Engineer: This site on bacterial dihydrofolate reductase mixes greasy side chains with exposed backbone and scattered charges. A binder has to cover the nonpolar surface without stranding polar groups away from water.

The target is: MISIVAAMDPNCLIGRNHSMPWSCPADLAHFRQLTLHHHLLMGRRTYEHLPKPLDQRVLHIASRTPLQDSHIQSCTDADALLQEWKVKEETLYVCGGAMIYACALPYADELWITEIEQTYEEDTWFPAFDKGAFLVVSKEQKEGCIVIHYRKR

The starting nanobody is: EVQLVESGGGLVQPGGSLTLSCAASGFTFSDTDLAWYRQAPGKKRELVAGIDTDGWLLYADSVKGRFTISRDNAKNSVYLQMNSLRAEDTAVYYCAALRISRRTLILYIYWGQGTLVTVSS

The predicted pose of the binder on its target:
């Protein structure tokens, strides 16, 4: 089972406005609670910029060449890993960055999206997932954000 | 203003080759992941190839060994070399810039206008 988690992108940490609650402690606690004791897939850049080490998880780190790091599972073919896990009952959580999300979206059974409580302005950039292909399973109000759980229709 | 302008599409025979080019402006190219998508008639748009800022490459299984993505940060350009073309490769090909939304932490895409590739005898 493939589950995308939109909670851990170091590029979003460059935001300067602390009145924007998107990286609140509740979001990090939600990420840990969701992913603890599971397999994760993420890109090397995302892994290198993690704010804290991710203990008690199996990390598959996508990179161009094999990584020599005994603490992670090296992955040079993310699409092959996604195909393998798509047919399992066990969940692979996909944690970004952008190219990893792009690769994983066609396989996604679930999405976990953290949204800030603001009116979004129209943007020339488009969300990559088709909301019509997913059902909202739940919305949970957290301190400073809303966590939305989507499941593939 | 963000712009992605594709070129190099056209009609080609099966087994032939094409090079697609995409010229980018209006954003920091060297900090942006780039991709090519395609959409065949009556089908959903699909990822064909991607290249990140560190040169990590991604290919759809259907194009592995035939297509090569590359980028030139000095020219703000991304390329798709397409070899051994098949009828199934007929589609509109879109250059895409990929980023993570700072608001929702999900993938956002800026699309080029597309270039048509037709593989037909």
């Amino acid at each position: 089972m493939i589950s995308i988690v939109a909670a851990m992108d170091p590029n979003c940490l460059i935001g300067r406005n602390h009145s924007m609650p998107w990286s609140c402690p509740a979001d990090l606690a939600h990420f840990r609670q969701l992913t603890l004791h599971h397999h994760l897939l993420m890109g090397r850049r995302t892994y290198e910029h993690l704010p804290k080490p991710l203990d008690q998880r199996v990390l598959h780190i996508a990179s161009r060449t094999p990584l020599q790091d005994s603490h992670i599972q090296s992955c040079t073919d993310a699409d092959a890993l996604l195909q393998e896990w798509k047919v399992k009952e066990e969940t692979l959580y996909v944690c970004g960055g952008a190219m990893i999300y792009a690769c994983a979206l066609p396989y996604a059974d679930e999405l976990w999206i953290t949204e800030i409580e603001q009116t979004y302005e129209e943007d020339t950039w488009f969300p990559a997932f088709d909301k019509g292909a997913f059902l909202v399973v739940s919305k949970e109000q957290k301190e400073g954000c809303i966590v939305i759980h989507y499941r593939k229709r | 203003e963000v712009q992605l302008v594709e070129s190099g599409g056209g009609l080609v025979q099966p087994g032939g080759s094409l090079t697609l080019s995409c010229a980018a402006s209006g954003f920091t190219f060297s900090d942006t992941d780039l991709a090519w998508y395609r959409q065949a008639p009556g089908k959903k748009r699909e990822l064909v190839a991607g290249i990140d800022t560190d040169g990590w490459l991604l290919y759809a299984d259907s194009v592995k060994g035939r297509f090569t993505i590359s980028r030139d940060n000095a020219k703000n350009s991304v390329y798709l070399q397409m070899n051994s073309l098949r009828a199934e490769d007929t589609a509109v090909y879109y250059c895409a810039a990929l980023r993570i939304s700072r608001r929702t932490l999900i993938l956002y895409i800026y699309w080029g206008q597309g270039t048509l590739v037709t593989v037909s005898s």

Analyst: Every structure and outcome here is computed, not measured. Numbering is sequential along each chain and follows no antibody scheme.

Engineer: In CDR3, binder I100 rests against target A98 and Y101. Does I to V at position 100 give better affinity than the start has?

Analyst: No, poorer predicted affinity. Valine keeps both neighbors and adds target L13, so the contacts don't explain the drop. The start remains the running best.

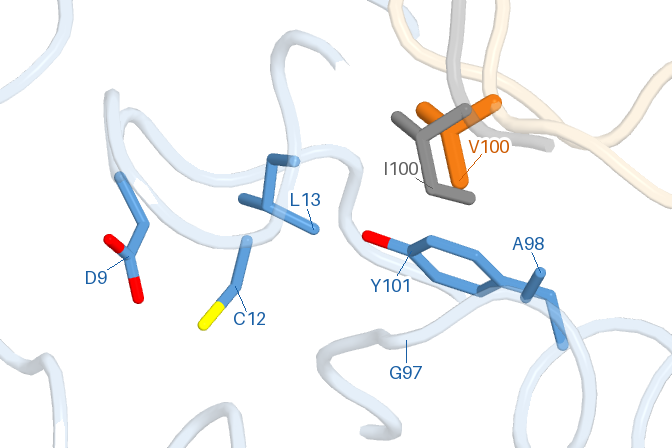
I to V at position 100 near target A98 and Y101, with the old side chain gray, the new orange and target residues blue. Dashes in these pictures mark polar contacts in a single prediction; the discussion ignores those that don't recur across predictions.

Engineer: Would I to M at position 100, beside that same pair, help or hurt?

Analyst: It hurts in the model. Methionine reaches the same residues, but binder I106 loses target F129. A flexible, unbranched chain may fit less snugly. Isoleucine stays.

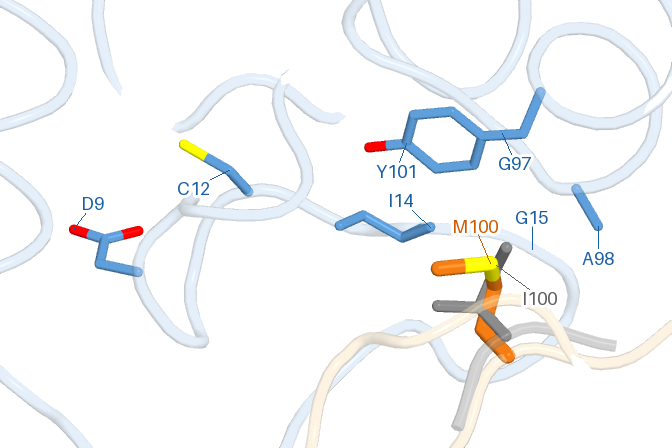
I to M at position 100, near target A98 and Y101.

Engineer: Binder I106 in CDR3 touches target A6, I113 and F129. Say whether I to F at position 106 hurts or helps.

Analyst: It helps predicted binding and makes a new running best. Phenylalanine keeps those contacts and adds target I4, Y101 and L105, probably filling a hydrophobic pocket more completely. Binder S101 and R103 also gain hydrogen bonds to target E122.

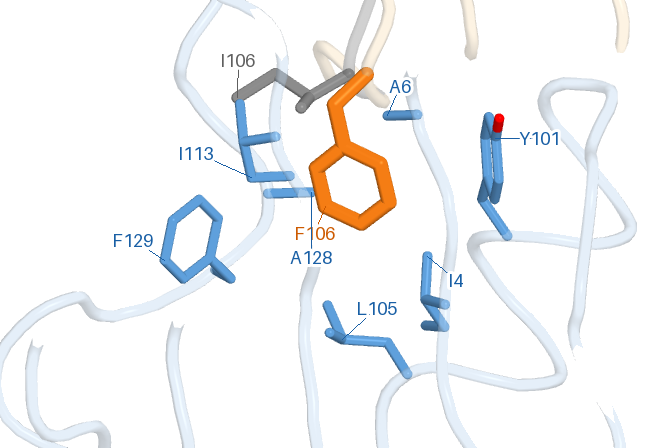
I to F at position 106, among target I4, Y101, I113 and F129.

Engineer: Binder Y108 in CDR3 lies against target E122, W125, F126 and P127. Does Y to E at position 108 improve affinity?

Analyst: Yes, better predicted affinity, so the swap carries forward. Glutamate keeps target W125 and F126, but sits near the like charge of target D123, and the hydrogen bonds to target E122 disappear. These contacts don't account for the gain.

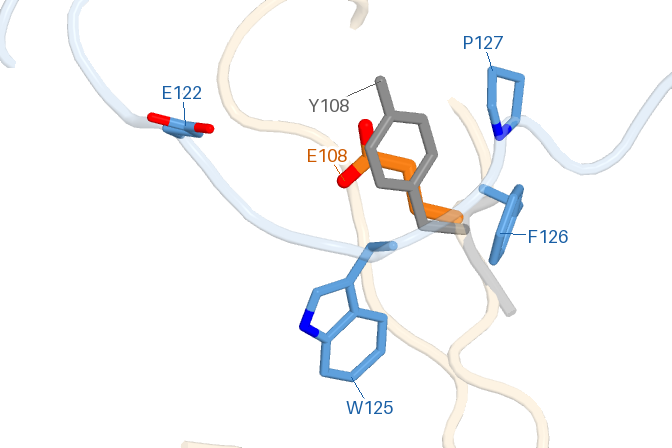
Y to E at position 108, beside target W125 and F126.

Engineer: Binder R103 in CDR3 pairs its backbone with that of target I116. Would R to Y at position 103 help or hurt?

Analyst: Neither, really, in the prediction. Tyrosine adds contact with target Y120 and keeps the backbone bond, which probably needs no particular side chain. Arginine stays.

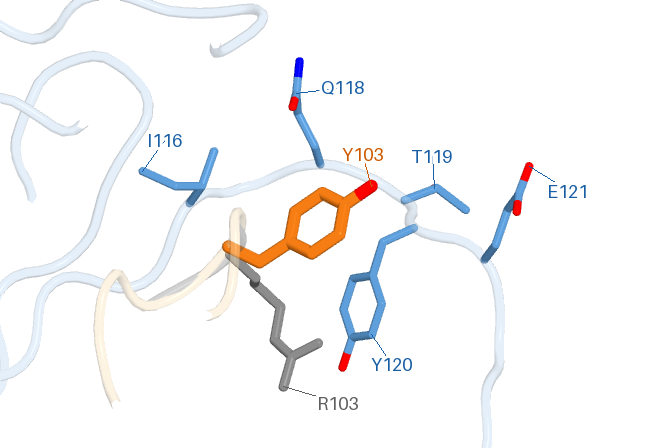
R to Y at position 103, near target I116 and Y120.

Engineer: Binder I100 now touches target L13, G97, A98 and Y101. Say whether I to L at position 100 hurts or helps.

Analyst: Neither, as modelled, so isoleucine stays. Leucine keeps all but target L13. Being branched and equally large, it may substitute better than valine or methionine, though those swaps sit in the starting design.

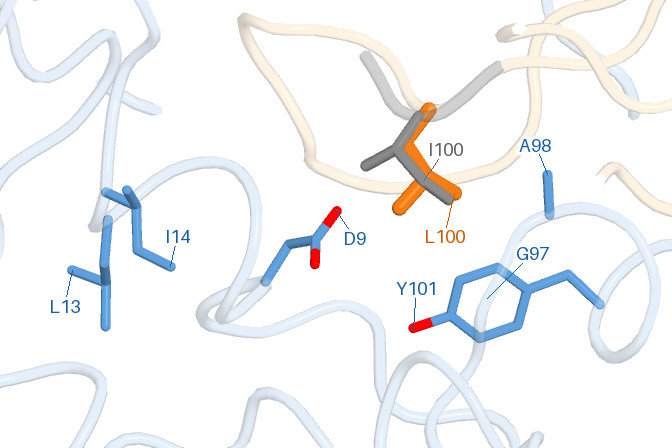
I to L at position 100, near target G97, A98 and Y101.

Engineer: Binder T104 in CDR3 leans on target I113. Does T to S at position 104 improve on the running best?

Analyst: No, about equal predicted affinity. Serine only grazes that residue and its neighbors, suggesting that threonine's methyl group contributes little. The swap is left out.

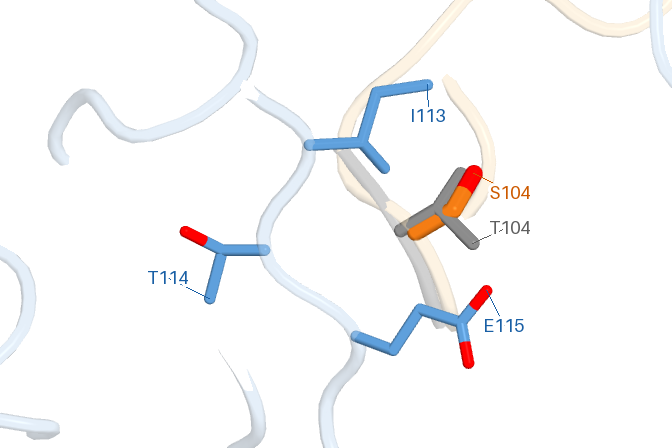
T to S at position 104, beside target I113, T114 and E115.

Engineer: Binder R102 in CDR3 touches target Y120, and its backbone hydrogen-bonds to target W22. Would R to G at position 102 help or hurt?

Analyst: It is predicted to hurt badly, so arginine stays. The model cannot place this variant reliably, leaving no contacts to read. Removing the side chain may make the loop too flexible.

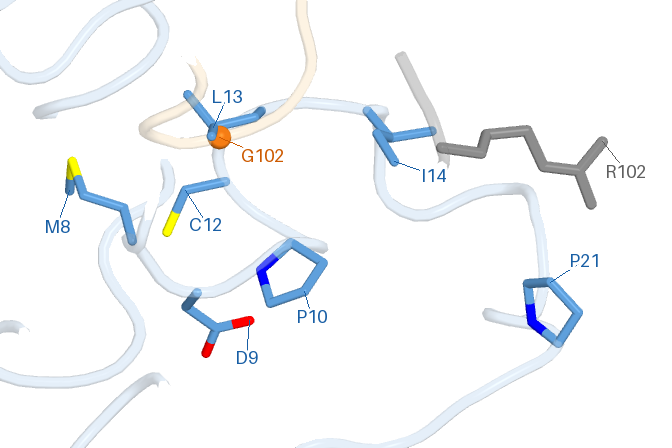
R to G at position 102, laid onto the earlier pose near target P10, I14 and P21.

Engineer: In CDR2, binder W56 touches target A62, S63, R64, A78, M99 and I100, and hydrogen-bonds to the S63 backbone. Say whether W to Y at position 56 hurts or helps.

Analyst: It helps in the prediction, and this variant becomes the running best. Tyrosine sits against target A62, S63, T76 and M99 and hydrogen-bonds to the backbone of target T76 and A78. Its ring likely preserves packing while its hydroxyl satisfies exposed backbone.

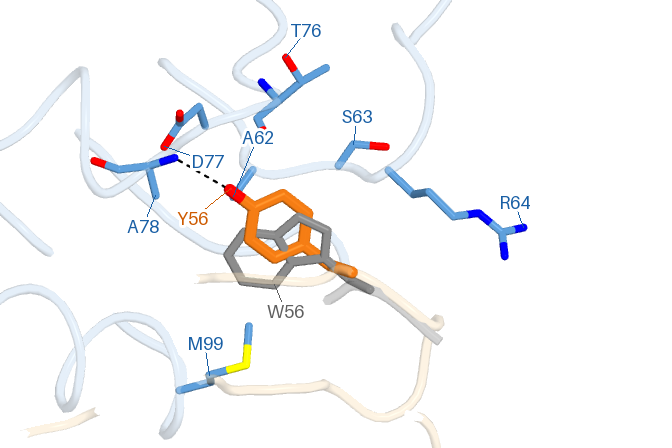
W to Y at position 56, among target S63, T76, A78 and M99.

Engineer: Binder R102 still touches target Y120. Does R to K at position 102 give better affinity?

Analyst: No, about equal computed affinity, and arginine stays. Lysine merely brushes target W22 and I116. Set beside glycine, this suggests that a long, positive side chain or a restrained backbone matters more than any specific contact.

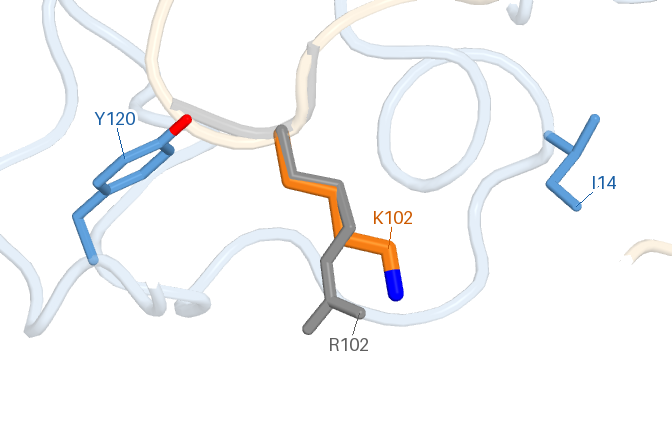
R to K at position 102, near target I14 and Y120.

Engineer: Binder I109 in CDR3 pairs backbones with target F126 and touches target A128. Would I to V at position 109 help or hurt?

Analyst: Neither, by the model. Both interactions survive, probably because valine also branches near the backbone and suits an extended strand. Isoleucine is retained.

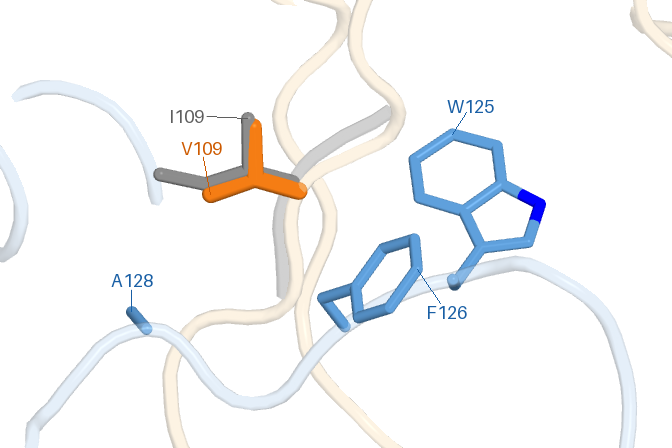
I to V at position 109, beside target F126 and A128.

Engineer: Binder G55 in CDR2 hardly reaches target R64. Say whether G to W at position 55 hurts or helps.

Analyst: Neither, as predicted. Tryptophan also just skims that arginine, so its bulk probably faces solvent. Glycine stays.

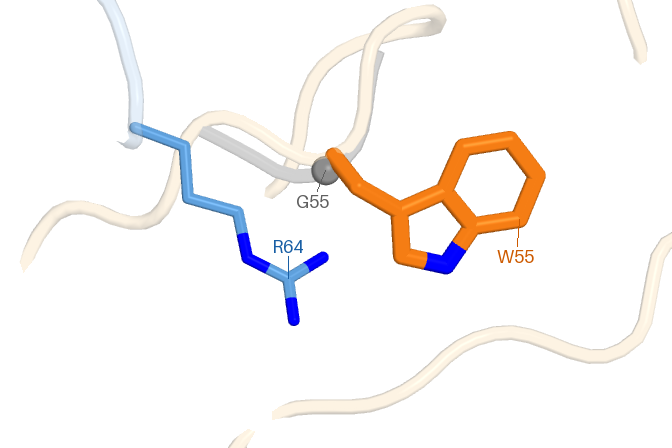
G to W at position 55, near target R64.

Engineer: Binder L98 in CDR3 nestles against target A98 and M99. Does L to Y at position 98 improve affinity?

Analyst: No, far poorer predicted affinity, with no trustworthy bound arrangement. A rigid ring with a polar tip may fit badly against this nonpolar stretch of helix. Leucine stays.

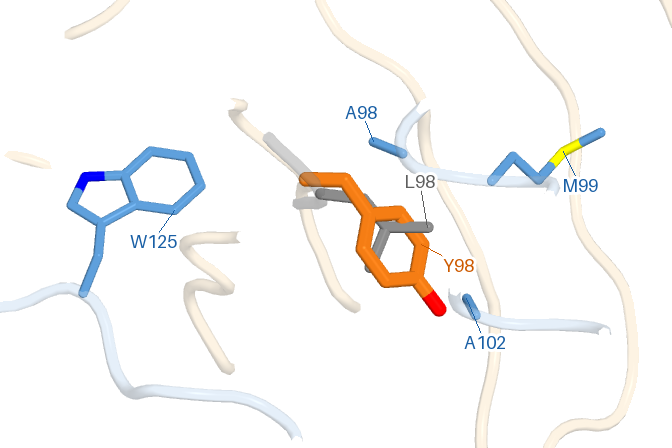
L to Y at position 98, laid onto the earlier pose near target A98, M99 and W125.

Engineer: Binder D54 in CDR2 sits near the like charge of target E48. Would D to E at position 54 help or hurt?

Analyst: Neither, really, in the model. Glutamate avoids that pairing but scarcely meets target R45, suggesting that neither acid contributes much here. Aspartate stays.

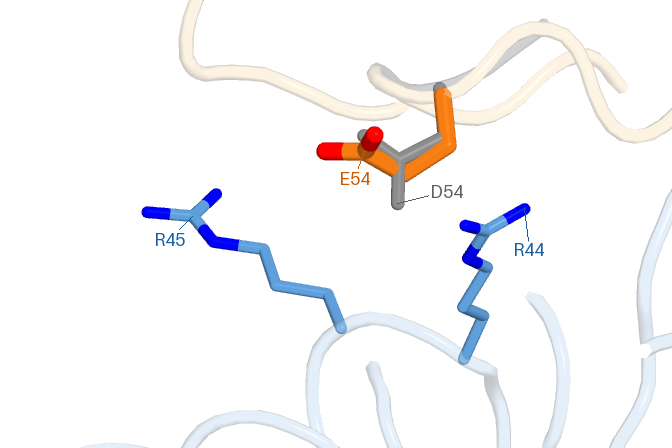
D to E at position 54, near target R44 and R45.

Engineer: Binder Y110 in CDR3 covers target T124 and W125. Say whether Y to F at position 110 hurts or helps.

Analyst: Neither is expected. Phenylalanine holds both contacts, so the hydroxyl looks dispensable. Binder R103 gains a salt bridge to target E115, with no clear overall benefit. Tyrosine stays.

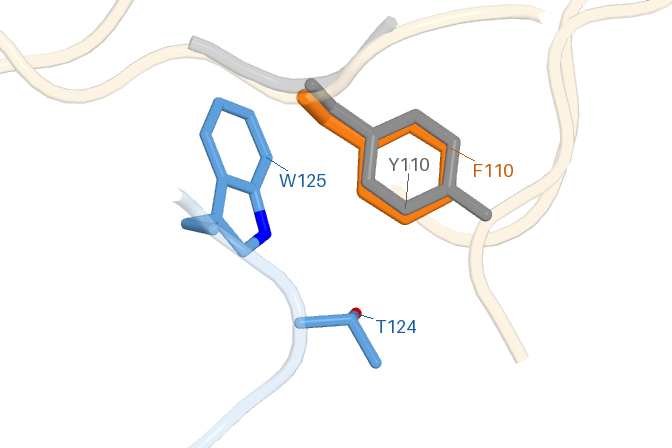
Y to F at position 110, beside target T124 and W125.

Engineer: Back at binder L98, against target A98 and M99, does L to W at position 98 give better affinity?

Analyst: No, poorer modelled affinity, so leucine stays. Tryptophan touches target M99 and A102. Binder D33 gains a salt bridge to target R45, but binder Y56 loses its hydrogen bond to target T76. As with tyrosine here, a ring may be too bulky, perhaps shifting the interface.

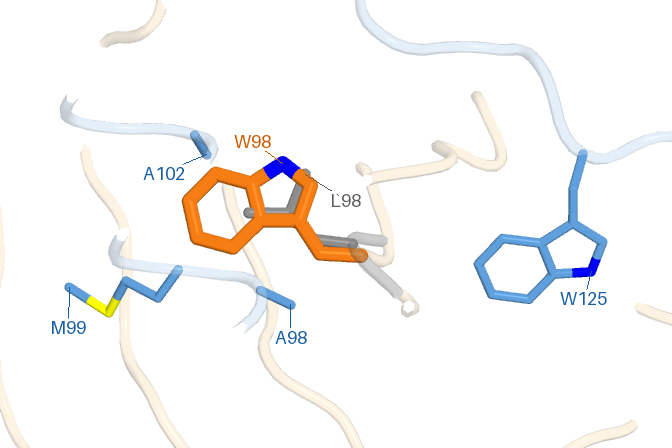
L to W at position 98, near target A98, M99 and A102.

Engineer: Binder L105 in CDR3 contacts target A6 through D9, T114 and I116. Would L to Y at position 105 help or hurt?

Analyst: Neither, in the prediction. Tyrosine keeps those, adds target P10 and hydrogen-bonds to the backbone of target W22. The cost of taking its hydroxyl out of water may cancel the gain. Leucine stays.

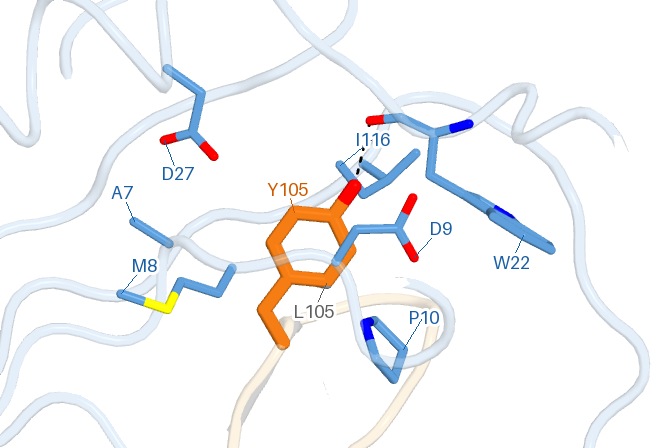
L to Y at position 105, among target A7, P10, W22 and I116.

Engineer: Binder Y56 touches target A62, S63, T76 and M99, bonding to the backbone of target T76 and A78. Say whether Y to N at position 56 hurts or helps.

Analyst: It hurts predicted binding severely, and no dependable pose emerges. Asparagine can hydrogen-bond, but probably lacks the reach and packing surface of tyrosine or tryptophan. Tyrosine stays.

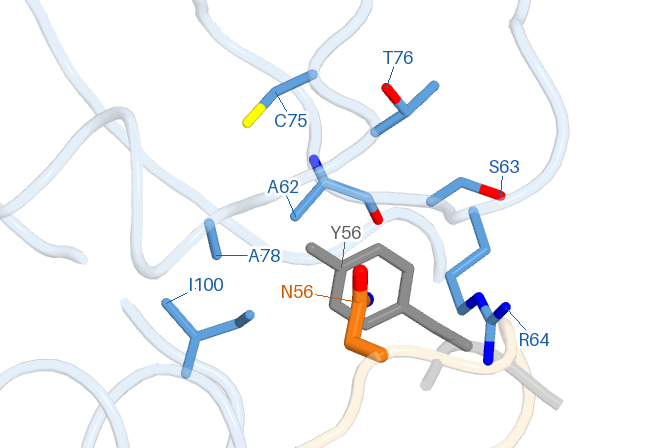
Y to N at position 56, laid onto the earlier pose near target A62, T76 and A78.

Engineer: Which variant ranks highest overall?

Analyst: The one combining I to F at position 106, Y to E at position 108 and W to Y at position 56. Its predicted binding is far better than the start's, and its interface is modelled with confidence.

Its sequence is: EVQLVESGGGLVQPGGSLTLSCAASGFTFSDTDLAWYRQAPGKKRELVAGIDTDGYLLYADSVKGRFTISRDNAKNSVYLQMNSLRAEDTAVYYCAALRISRRTLFLEIYWGQGTLVTVSS

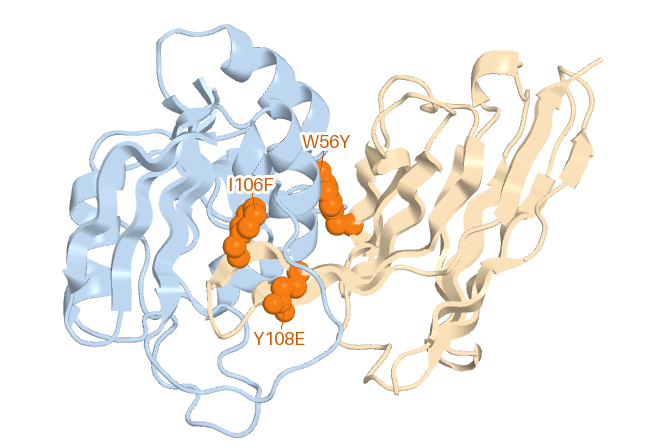
The whole final complex, with the target pale blue, the binder pale orange and side chains that differ from the start as orange spheres.

Engineer: What does this target want from a binder?

Analyst: The predictions favor a largely hydrophobic CDR3, with binder F106 filling the pocket around target I4, Y101 and F129. Binder positions 103, 107 and 109 pair backbones with target I116, A128 and F126. In CDR2, position 56 does best with tyrosine, whose ring packs while its hydroxyl reaches target backbone. Glutamate outranks tyrosine at binder position 108, for unclear reasons.

Elsewhere on the binder, they favor leucine at 98, isoleucine or leucine at 100, and arginine or lysine at 102. They argue against tyrosine or tryptophan at 98, valine or methionine at 100, glycine at 102 and asparagine at 56. Extra contacts alone, as with tyrosine at 103 or 105, need not improve predicted binding.